User: The target is a sulfurtransferase TusA family protein from Sphingomonadales.

Target sequence: MPCQAINIDARGLRCPLPALRLARAVRENGPGTYSLAADDPAATLDIPALCAERGWHLTAAGEGVFHVTVPLSPNSPSA

Starting antibody Fv, numbered sequentially along each chain: VH: EVQLVESGGGLIQPGGSLRLSCVVSGFTISSYVMSWIRQAPGKGLEWVSVITRTGSTNYADSVKGRFTISRDSSQNTLYLQMNSLRAEDTAVYYCARLTDGFDAWGQGTLVTVSS VL: DIQMTQSPSPLSASVGDRVTITCQASQDVSDDLNWYQQKPGKAPKLLIHDASYLQAGVPSRFSGSGSGTDFTFTISSLQPEDIATYYCQQIGYLPFTFGGGTKVEIK

A model of the two together, with the target as the first chain:
């Protein structure tokens, strides 16, 4: 299996859409690394909040790109 | 048990204002994306507004500038402030929780805008 | 805005029939397509999310398929309690948009 990050292009999308796209990608692809591109300013609040809620690691953020690592063993998610 | 209970609907003249409330139980409102969805009598469903976990909001173009979605986490309640009401705003208004889809809905509250 | 076109509307069928409803999006929405059932006087109920995933407690006679622009909802064997209006909805783009609905009636 390739270990490359899964890229999600959510540029031009308004919140809550970038967070929804990330959550769906994780559901479909499982543990691994994800690169989310999102330029709605509200994403700078919404993406970290989603990651904190789900136990996903926001490993870098800047220039409208969010790098997220989803662990093999999920934390106790709210959902 | 997840419950959503809307209130505040009624008959109002065009140009008037109403505030809808949705009291939720069985989950913490600020942990979920919440939305208002409306249905004109005998018609289909129309999305109205959304508020995210962190309080960011978006609106359908038809209500932008007239309606305001908000919440009070201490009361576990979602609100819709509706100003400058028009006849075309007549509908049953549903409060709904968004996860993978709108997976929990209230019973709806009827707003009628008529002279 | 993304238009969601449902067909047929309305639909009449007999108990036991296979019922198929289609939903076409005016733009590619990937798998971000949900199906709802609404019985008279009630709020909608989510049946299927992400085009094909059944919600917990939903009978297995309900199914969904498709991706992109063309989606299908199927009731494998229509039951009397399935009299309802069915809506598709895309949540891939704002505004979230619903199809016009398909009222399913028993002959």
């Amino acid at each position: 299996m390739p270990c490359q990050a899964i890229n999600i292009d959510a540029r031009g999308l308004r919140c809550p859409l970038p967070a929804l796209r990330l959550a769906r990608a994780v559901r479909e692809n499982g543990p691994g690394t994800y690169s989310l591109a999102a330029d709605d300013p509200a994403a700078t609040l919404d993406i970290p909040a989603l990651c904190a809620e789900r136990g996903w690691h926001l490993t870098a953020a800047g220039e409208g790109v969010f790098h997220v690592t989803v662990p093999l063993s999920p934390n106790s998610p709210s959902a | 048990e997840v419950q959503l209970v809307e209130s505040g609907g009624g008959l109002i003249q065009p140009g008037g204002s109403l505030r809808l409330s949705c009291v939720v139980s069985g989950f913490t409102i600020s942990s979920y994306v919440m939305s208002w969805i409306r249905q004109a009598p005998g018609k289909g469903l129309e999305w109205v507004s959304v508020i995210t976990r962190t309080g960011s909001t978006n609106y359908a173009d038809s209500v932008k500038g007239r309606f305001t979605i908000s919440r009070d986490s201490s009361q576990n309640t979602l609100y819709l402030q509706m100003n400058s009401l028009r006849a075309e705003d007549t509908a049953v208004y549903y409060c709904a929780r968004l996860t993978d889809g709108f997976d929990a809905w209230g019973q709806g509250t009827l707003v009628t805008v008529s002279s | 805005d993304i238009q969601m076109t449902q067909s047929p509307s309305p639909l009449s069928a007999s108990v036991g029939d296979r019922v198929t409803i289609t939903c076409q999006a005016s733009q590619d929405v990937s798998d971000d397509l949900n199906w709802y059932q609404q019985k008279p006087g009630k709020a909608p109920k989510l049946l299927i999310h992400d085009a094909s995933y059944l919600q917990a407690g939903v009978p297995s006679r309900f199914s969904g398929s498709g991706s992109g622009t063309d989606f299908t909802f199927t009731i494998s064997s229509l039951q009397p309690e399935d009299i309802a209006t069915y809506y598709c909805q895309q949540i891939g783009y704002l505004p979230f948009t619903f199809g016009g609905g398909t009222k399913v009636e028993i002959k």

Reply: All structures and binding effects here are computed estimates, and none has been tested experimentally.

User: Light Asp31, in CDR-L1, sits near the target's like-charged Glu28. Can I order Asp31Met without worrying about losing binding?

Reply: Yes, predicted binding holds steady. Methionine only grazes Glu28, so relieving that repulsion seems to matter little. The starting design remains the current lead.

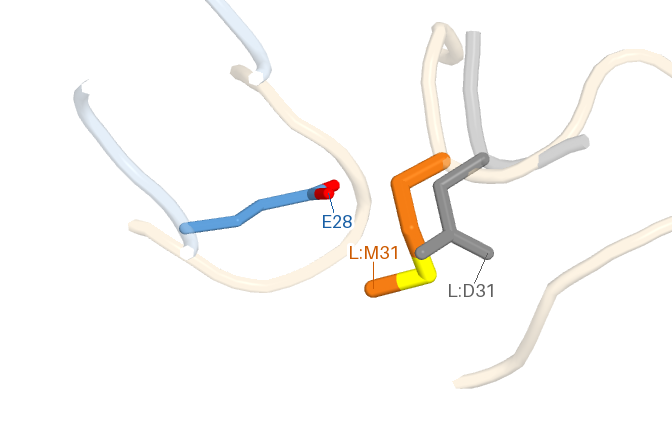
Light Asp31Met beside target Glu28, with the old side chain gray, the new one orange and target residues blue. These views use one predicted model apiece and draw its polar contacts as dashes; the text follows the consensus of the predictions, so the two can differ.

User: Light Asp32 forms salt bridges with target Arg21 and Arg24. Would Asp32Asn disrupt binding?

Reply: No, modelled binding looks undisturbed, and the current lead stays. Asparagine hardly reaches either arginine, which suggests those salt bridges contribute little overall.

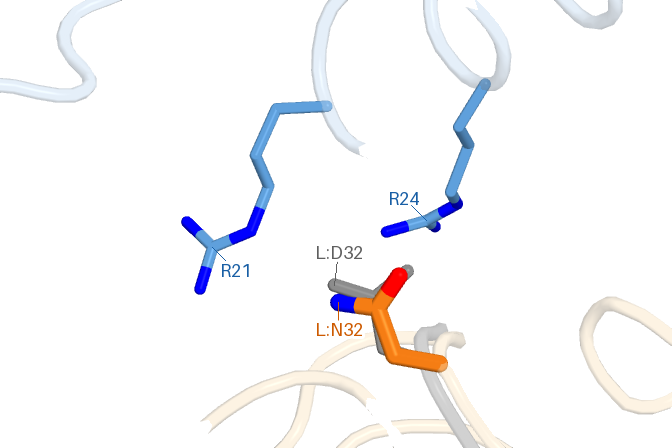
Light Asp32Asn with target Arg21 and Arg24.

User: Heavy Asn58, in CDR-H2, rests against target Arg14 and hydrogen-bonds to the Cys15 backbone. Gain, loss or no change from Asn58Gly?

Reply: A predicted loss. Glycine makes no lasting contact, probably leaving this target loop less well anchored, although heavy Arg53 now reaches target Ala49.

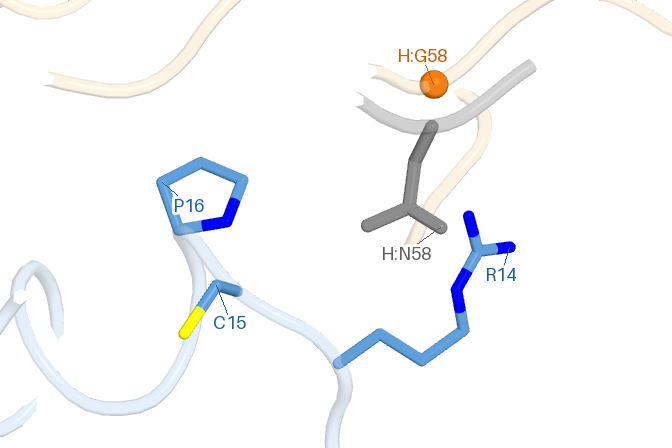
Heavy Asn58Gly with target Arg14, Cys15 and Pro16.

User: Back at light Asp32, salt-bridged to target Arg21 and Arg24, what happens if we go with Asp32Tyr?

Reply: Predicted binding improves, making this the current lead. Tyrosine lies against both arginines and hydrogen-bonds to them; an aromatic ring likely suits their flat, charged ends. Elsewhere, heavy Thr52 and Thr54 gain hydrogen bonds to target Asp46, and heavy Ser56 meets target Cys15.

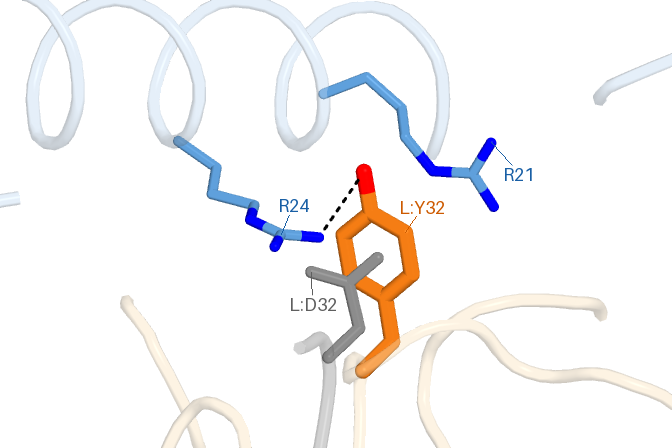
Light Asp32Tyr with target Arg21 and Arg24.

User: Light Gly92, in CDR-L3, hydrogen-bonds through its backbone to target Arg21. How would Gly92Glu change the interaction?

Reply: It is predicted to weaken it greatly. Glutamate keeps that bond and adds a salt bridge to Arg21, so the contacts don't explain the drop. The loop may need glycine's small size or flexibility.

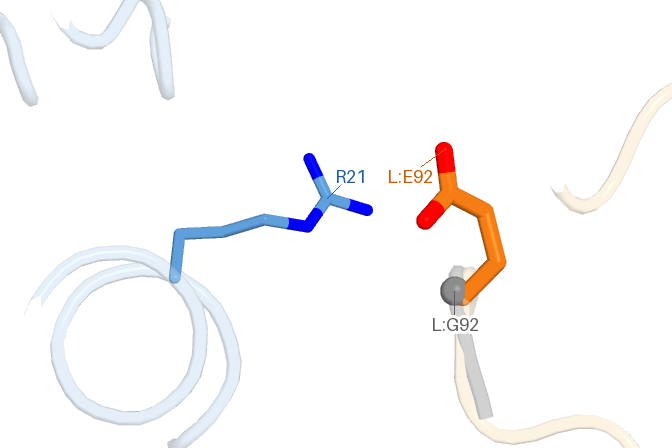
Light Gly92Glu with target Arg21.

User: Heavy Thr54 touches target Leu45 and hydrogen-bonds to Asp46. Can I order Thr54Tyr without risking binding?

Reply: No, predicted binding drops. Tyrosine touches target Leu45 and Ala49 but loses the Asp46 bond. The ring may be too bulky beside this helix.

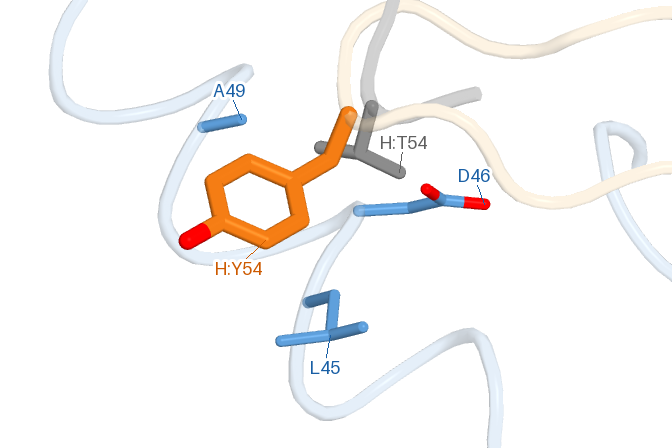
Heavy Thr54Tyr with target Leu45, Asp46 and Ala49.

User: Heavy Val50, in CDR-H2, sits against target Pro16. Would Val50Lys disrupt binding?

Reply: Yes, severely, in the prediction. No reliable bound arrangement emerges, so new contacts can't be read. A long, charged side chain probably fits poorly against the nonpolar proline.

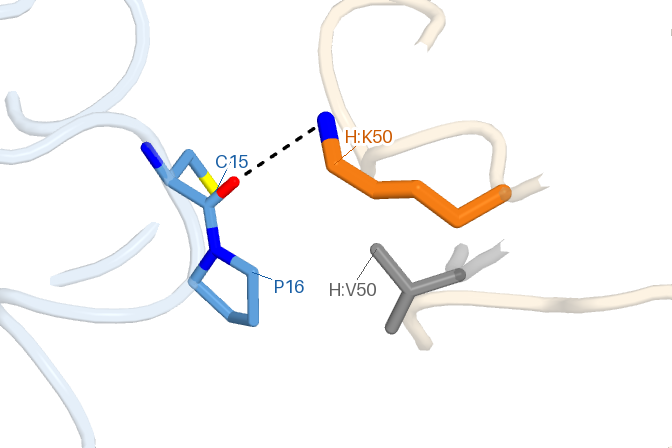
Heavy Val50Lys with target Cys15 and Pro16.

User: Light Phe96, in CDR-L3, covers target Pro16 and Leu17. Gain, loss or no change from Phe96Val?

Reply: A computed loss. Valine has no stable target contact, and heavy Ser56 leaves target Cys15. Valine is presumably too short to reach this hydrophobic patch.

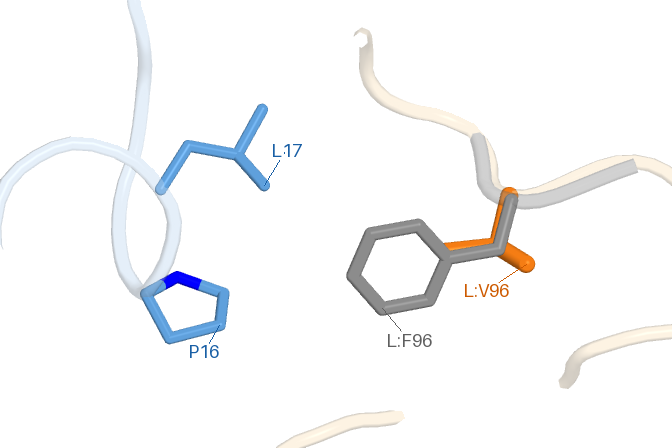
Light Phe96Val with target Pro16 and Leu17.

User: What happens if heavy Thr54, which contacts target Leu45 and Asp46, gets the swap Thr54Trp?

Reply: Modelled binding gets weaker. Tryptophan spreads across target Ala19, Asp46, Ala49 and Leu50, but neither it nor heavy Thr52 hydrogen-bonds to Asp46. Its bulk likely pushes that neighbor out of place.

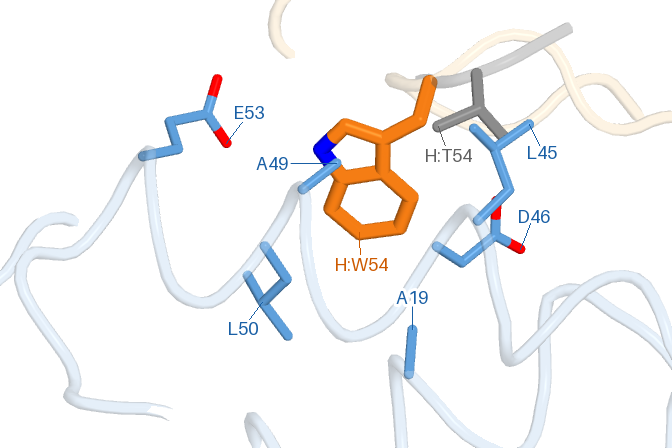
Heavy Thr54Trp with target Ala19, Leu45, Asp46, Ala49, Leu50 and Glu53.

User: Light Tyr32 lies against target Arg21 and Arg24, hydrogen-bonding to both. How would Tyr32Gly change the interaction?

Reply: It should weaken it sharply, by these estimates. Glycine just brushes Arg24, and light Asp31 loses a salt bridge to that arginine. New contacts from light His49 and Tyr53 to target Arg27 apparently can't replace the ring.

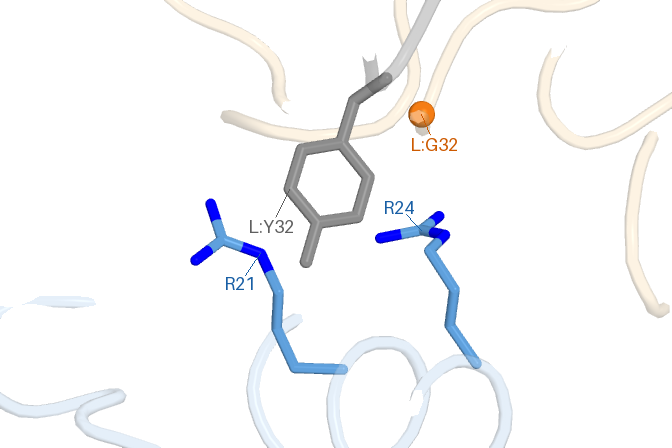
Light Tyr32Gly with target Arg21 and Arg24.

User: Heavy Thr52 touches target Cys15, Pro16 and Asp46, hydrogen-bonding to the aspartate. Can I safely order Thr52Ile?

Reply: No, predicted binding falls steeply. Isoleucine touches the same residues but has no hydroxyl for Asp46, and heavy Thr54 loses its bond there too. Heavy Arg53 gains a salt bridge to Asp46, yet the small polar side chain seems to matter more.

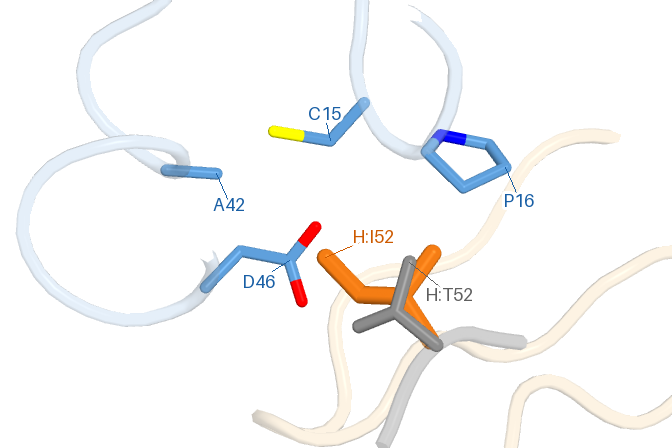
Heavy Thr52Ile with target Cys15, Pro16, Ala42 and Asp46.

User: In the current lead, heavy Asn58 hydrogen-bonds to target Arg14 and the Cys15 backbone. Would Asn58Gln disrupt binding?

Reply: Yes, modelled binding suffers. Glutamine keeps both bonds, but heavy Thr52 and Thr54 lose theirs to target Asp46. The extra length may shift CDR-H2.

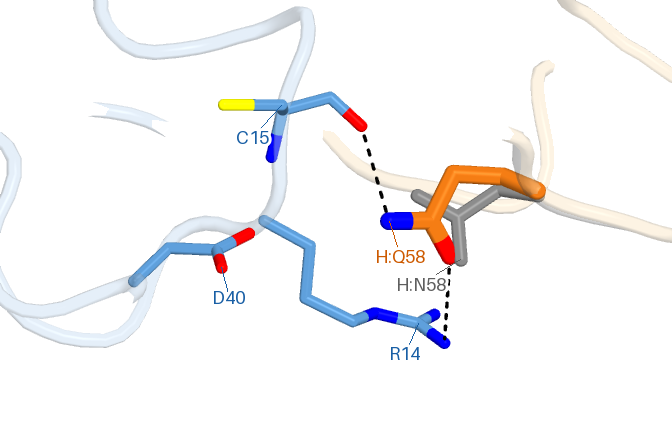
Heavy Asn58Gln with target Arg14, Cys15 and Asp40.

User: Heavy Tyr32 and heavy Asp103 have no lasting target contacts, while light Tyr32 holds target Arg21 and Arg24. Gain, loss or no change from heavy Tyr32Ser, heavy Asp103Glu and light Tyr32Glu together?

Reply: A large predicted loss. Light Glu32 forms salt bridges with both arginines and neither new heavy residue engages the target, while heavy Thr52 and Thr54 lose their bonds to target Asp46. Removing the light-chain ring is a plausible cause, but the swaps can't be separated.

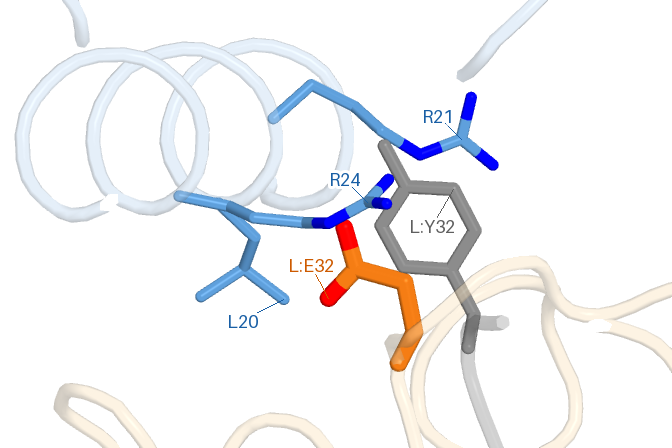
Light Tyr32Glu with target Leu20, Arg21 and Arg24.

User: Heavy Thr54 still touches target Leu45 and hydrogen-bonds to Asp46. What happens if we go with Thr54Ala?

Reply: Computed binding improves, and this becomes the current lead. Alanine nestles against Leu45 and Asp46, while heavy Arg53 trades its salt bridge with target Glu53 for contact with Leu50. Given the tyrosine and tryptophan results, small size seems more valuable here than the hydrogen bond.

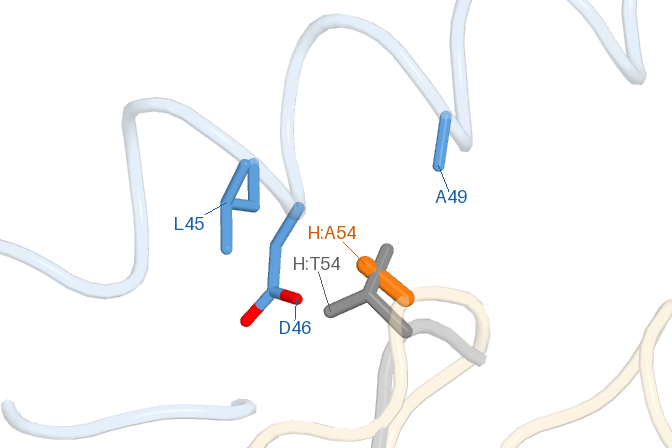
Heavy Thr54Ala with target Leu45, Asp46 and Ala49.

User: Heavy Ser56 touches target Cys15 and hydrogen-bonds to Asp46, heavy Asp100 forms a salt bridge with target Arg27, and light Tyr93 touches target Leu13. How would heavy Ser56Asn, heavy Asp100Gln and light Tyr93Ile change the interaction?

Reply: They are predicted to strengthen it, so all three enter the current lead. Heavy Asn56 hydrogen-bonds to both target Asp46 and the Ala42 backbone, heavy Gln100 rests against target Arg27, and light Ile93 skims target Leu17. The added backbone bond may help, though no single swap can take the credit.

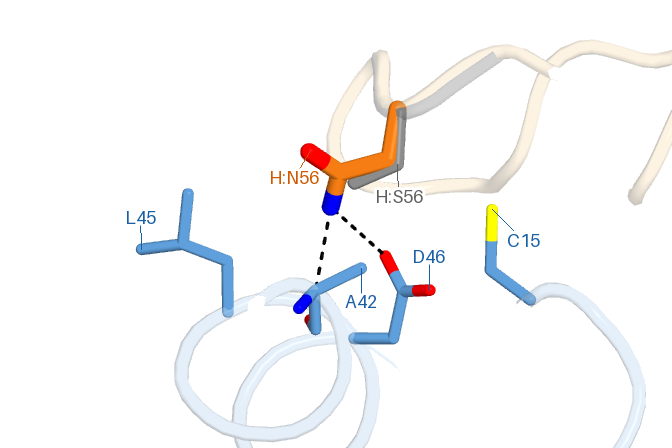
Heavy Ser56Asn with target Cys15, Ala42, Leu45 and Asp46.

User: Heavy Tyr32 has no stable target contact, heavy Asn56 bonds to target Ala42 and Asp46, and light Asp31 pairs with target Arg24. Can I order heavy Tyr32Phe, heavy Asn56Leu and light Asp31Gly without losing binding?

Reply: No, predicted binding drops substantially. Heavy Phe32 stays clear of the target, heavy Leu56 touches target Ala42 and Leu45 without hydrogen bonds, and light Gly31 scarcely reaches Arg24. The lost polar contacts probably hurt, though each swap's share is unknown.

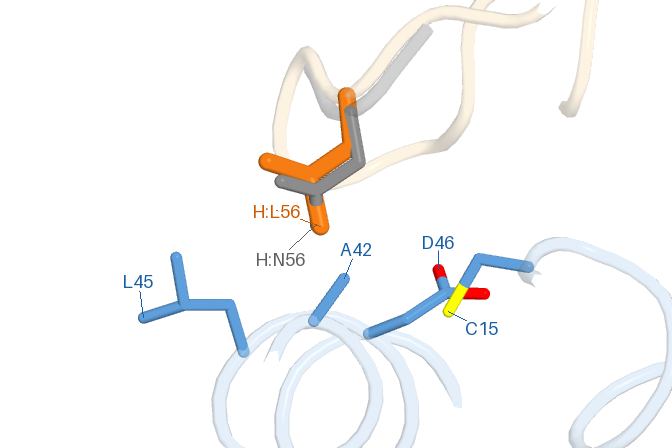
Heavy Asn56Leu with target Cys15, Ala42, Leu45 and Asp46.

User: Heavy Asn56 bonds to target Ala42 and Asp46, heavy Thr99 grazes target Leu20 and Ala79, and light Tyr32 holds target Arg21 and Arg24. Would heavy Asn56Ser, heavy Thr99Glu and light Tyr32Glu disrupt binding?

Reply: Yes, modelled binding is weaker. Heavy Ser56 keeps the Asp46 bond but loses Ala42. Heavy Glu99 forms a salt bridge with target Arg54, and light Glu32 with Arg21 and Arg24, while light Asp50 loses its own to Arg24. The new charge pairs apparently don't cover the losses, but no swap is isolated.

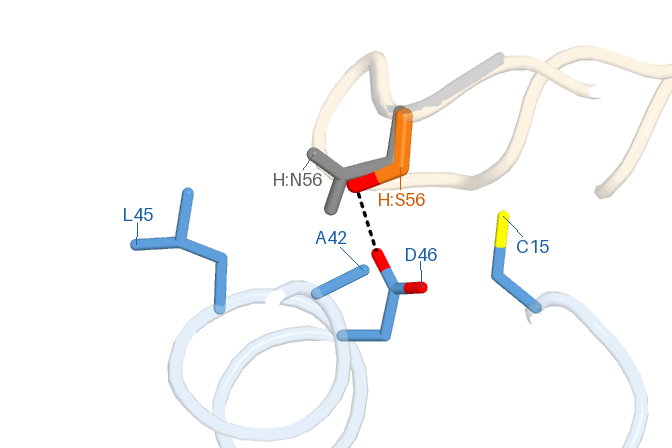
Heavy Asn56Ser with target Cys15, Ala42, Leu45 and Asp46.

User: Which design is best overall?

Reply: The one carrying heavy Thr54Ala, Ser56Asn and Asp100Gln with light Asp32Tyr and Tyr93Ile. Its predicted binding is far better than the starting design's, and its interface is modelled with confidence.

Final sequence: VH: EVQLVESGGGLIQPGGSLRLSCVVSGFTISSYVMSWIRQAPGKGLEWVSVITRAGNTNYADSVKGRFTISRDSSQNTLYLQMNSLRAEDTAVYYCARLTQGFDAWGQGTLVTVSS VL: DIQMTQSPSPLSASVGDRVTITCQASQDVSDYLNWYQQKPGKAPKLLIHDASYLQAGVPSRFSGSGSGTDFTFTISSLQPEDIATYYCQQIGILPFTFGGGTKVEIK

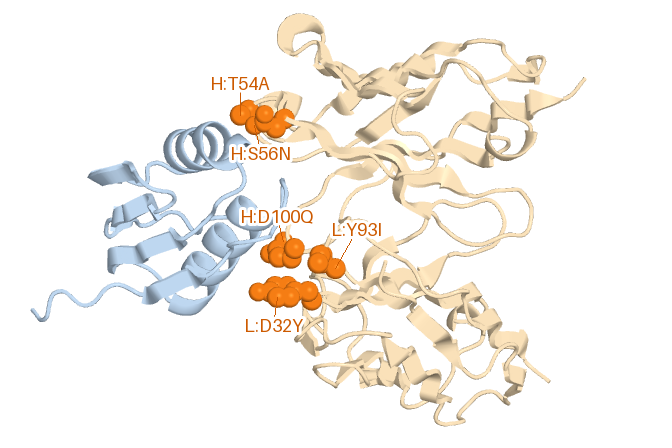
The final complex, with the target pale blue, the binder pale orange and side chains that differ from the start as orange spheres.

User: What does this target want from a binder?

Reply: The predictions favor tyrosine at light 32 against target Arg21 and Arg24, with glycine kept at light 92. Target Pro16 and Leu17 suit nonpolar partners, with valine at heavy 50 against the proline and phenylalanine at light 96 across both.

In CDR-H2, they favor threonine at heavy 52 to bond with target Asp46, a small alanine at heavy 54, and asparagine at heavy 58 for the target's Cys15 backbone. Asparagine at heavy 56 also looks useful, though its support comes only from combined swaps.

They disfavor bulky rings at heavy 54, lysine at heavy 50, losing the hydroxyl at heavy 52, resizing heavy 58 and shrinking light 96. Despite the target's many arginines, every design that adds a glutamate to pair with them is predicted to bind less well.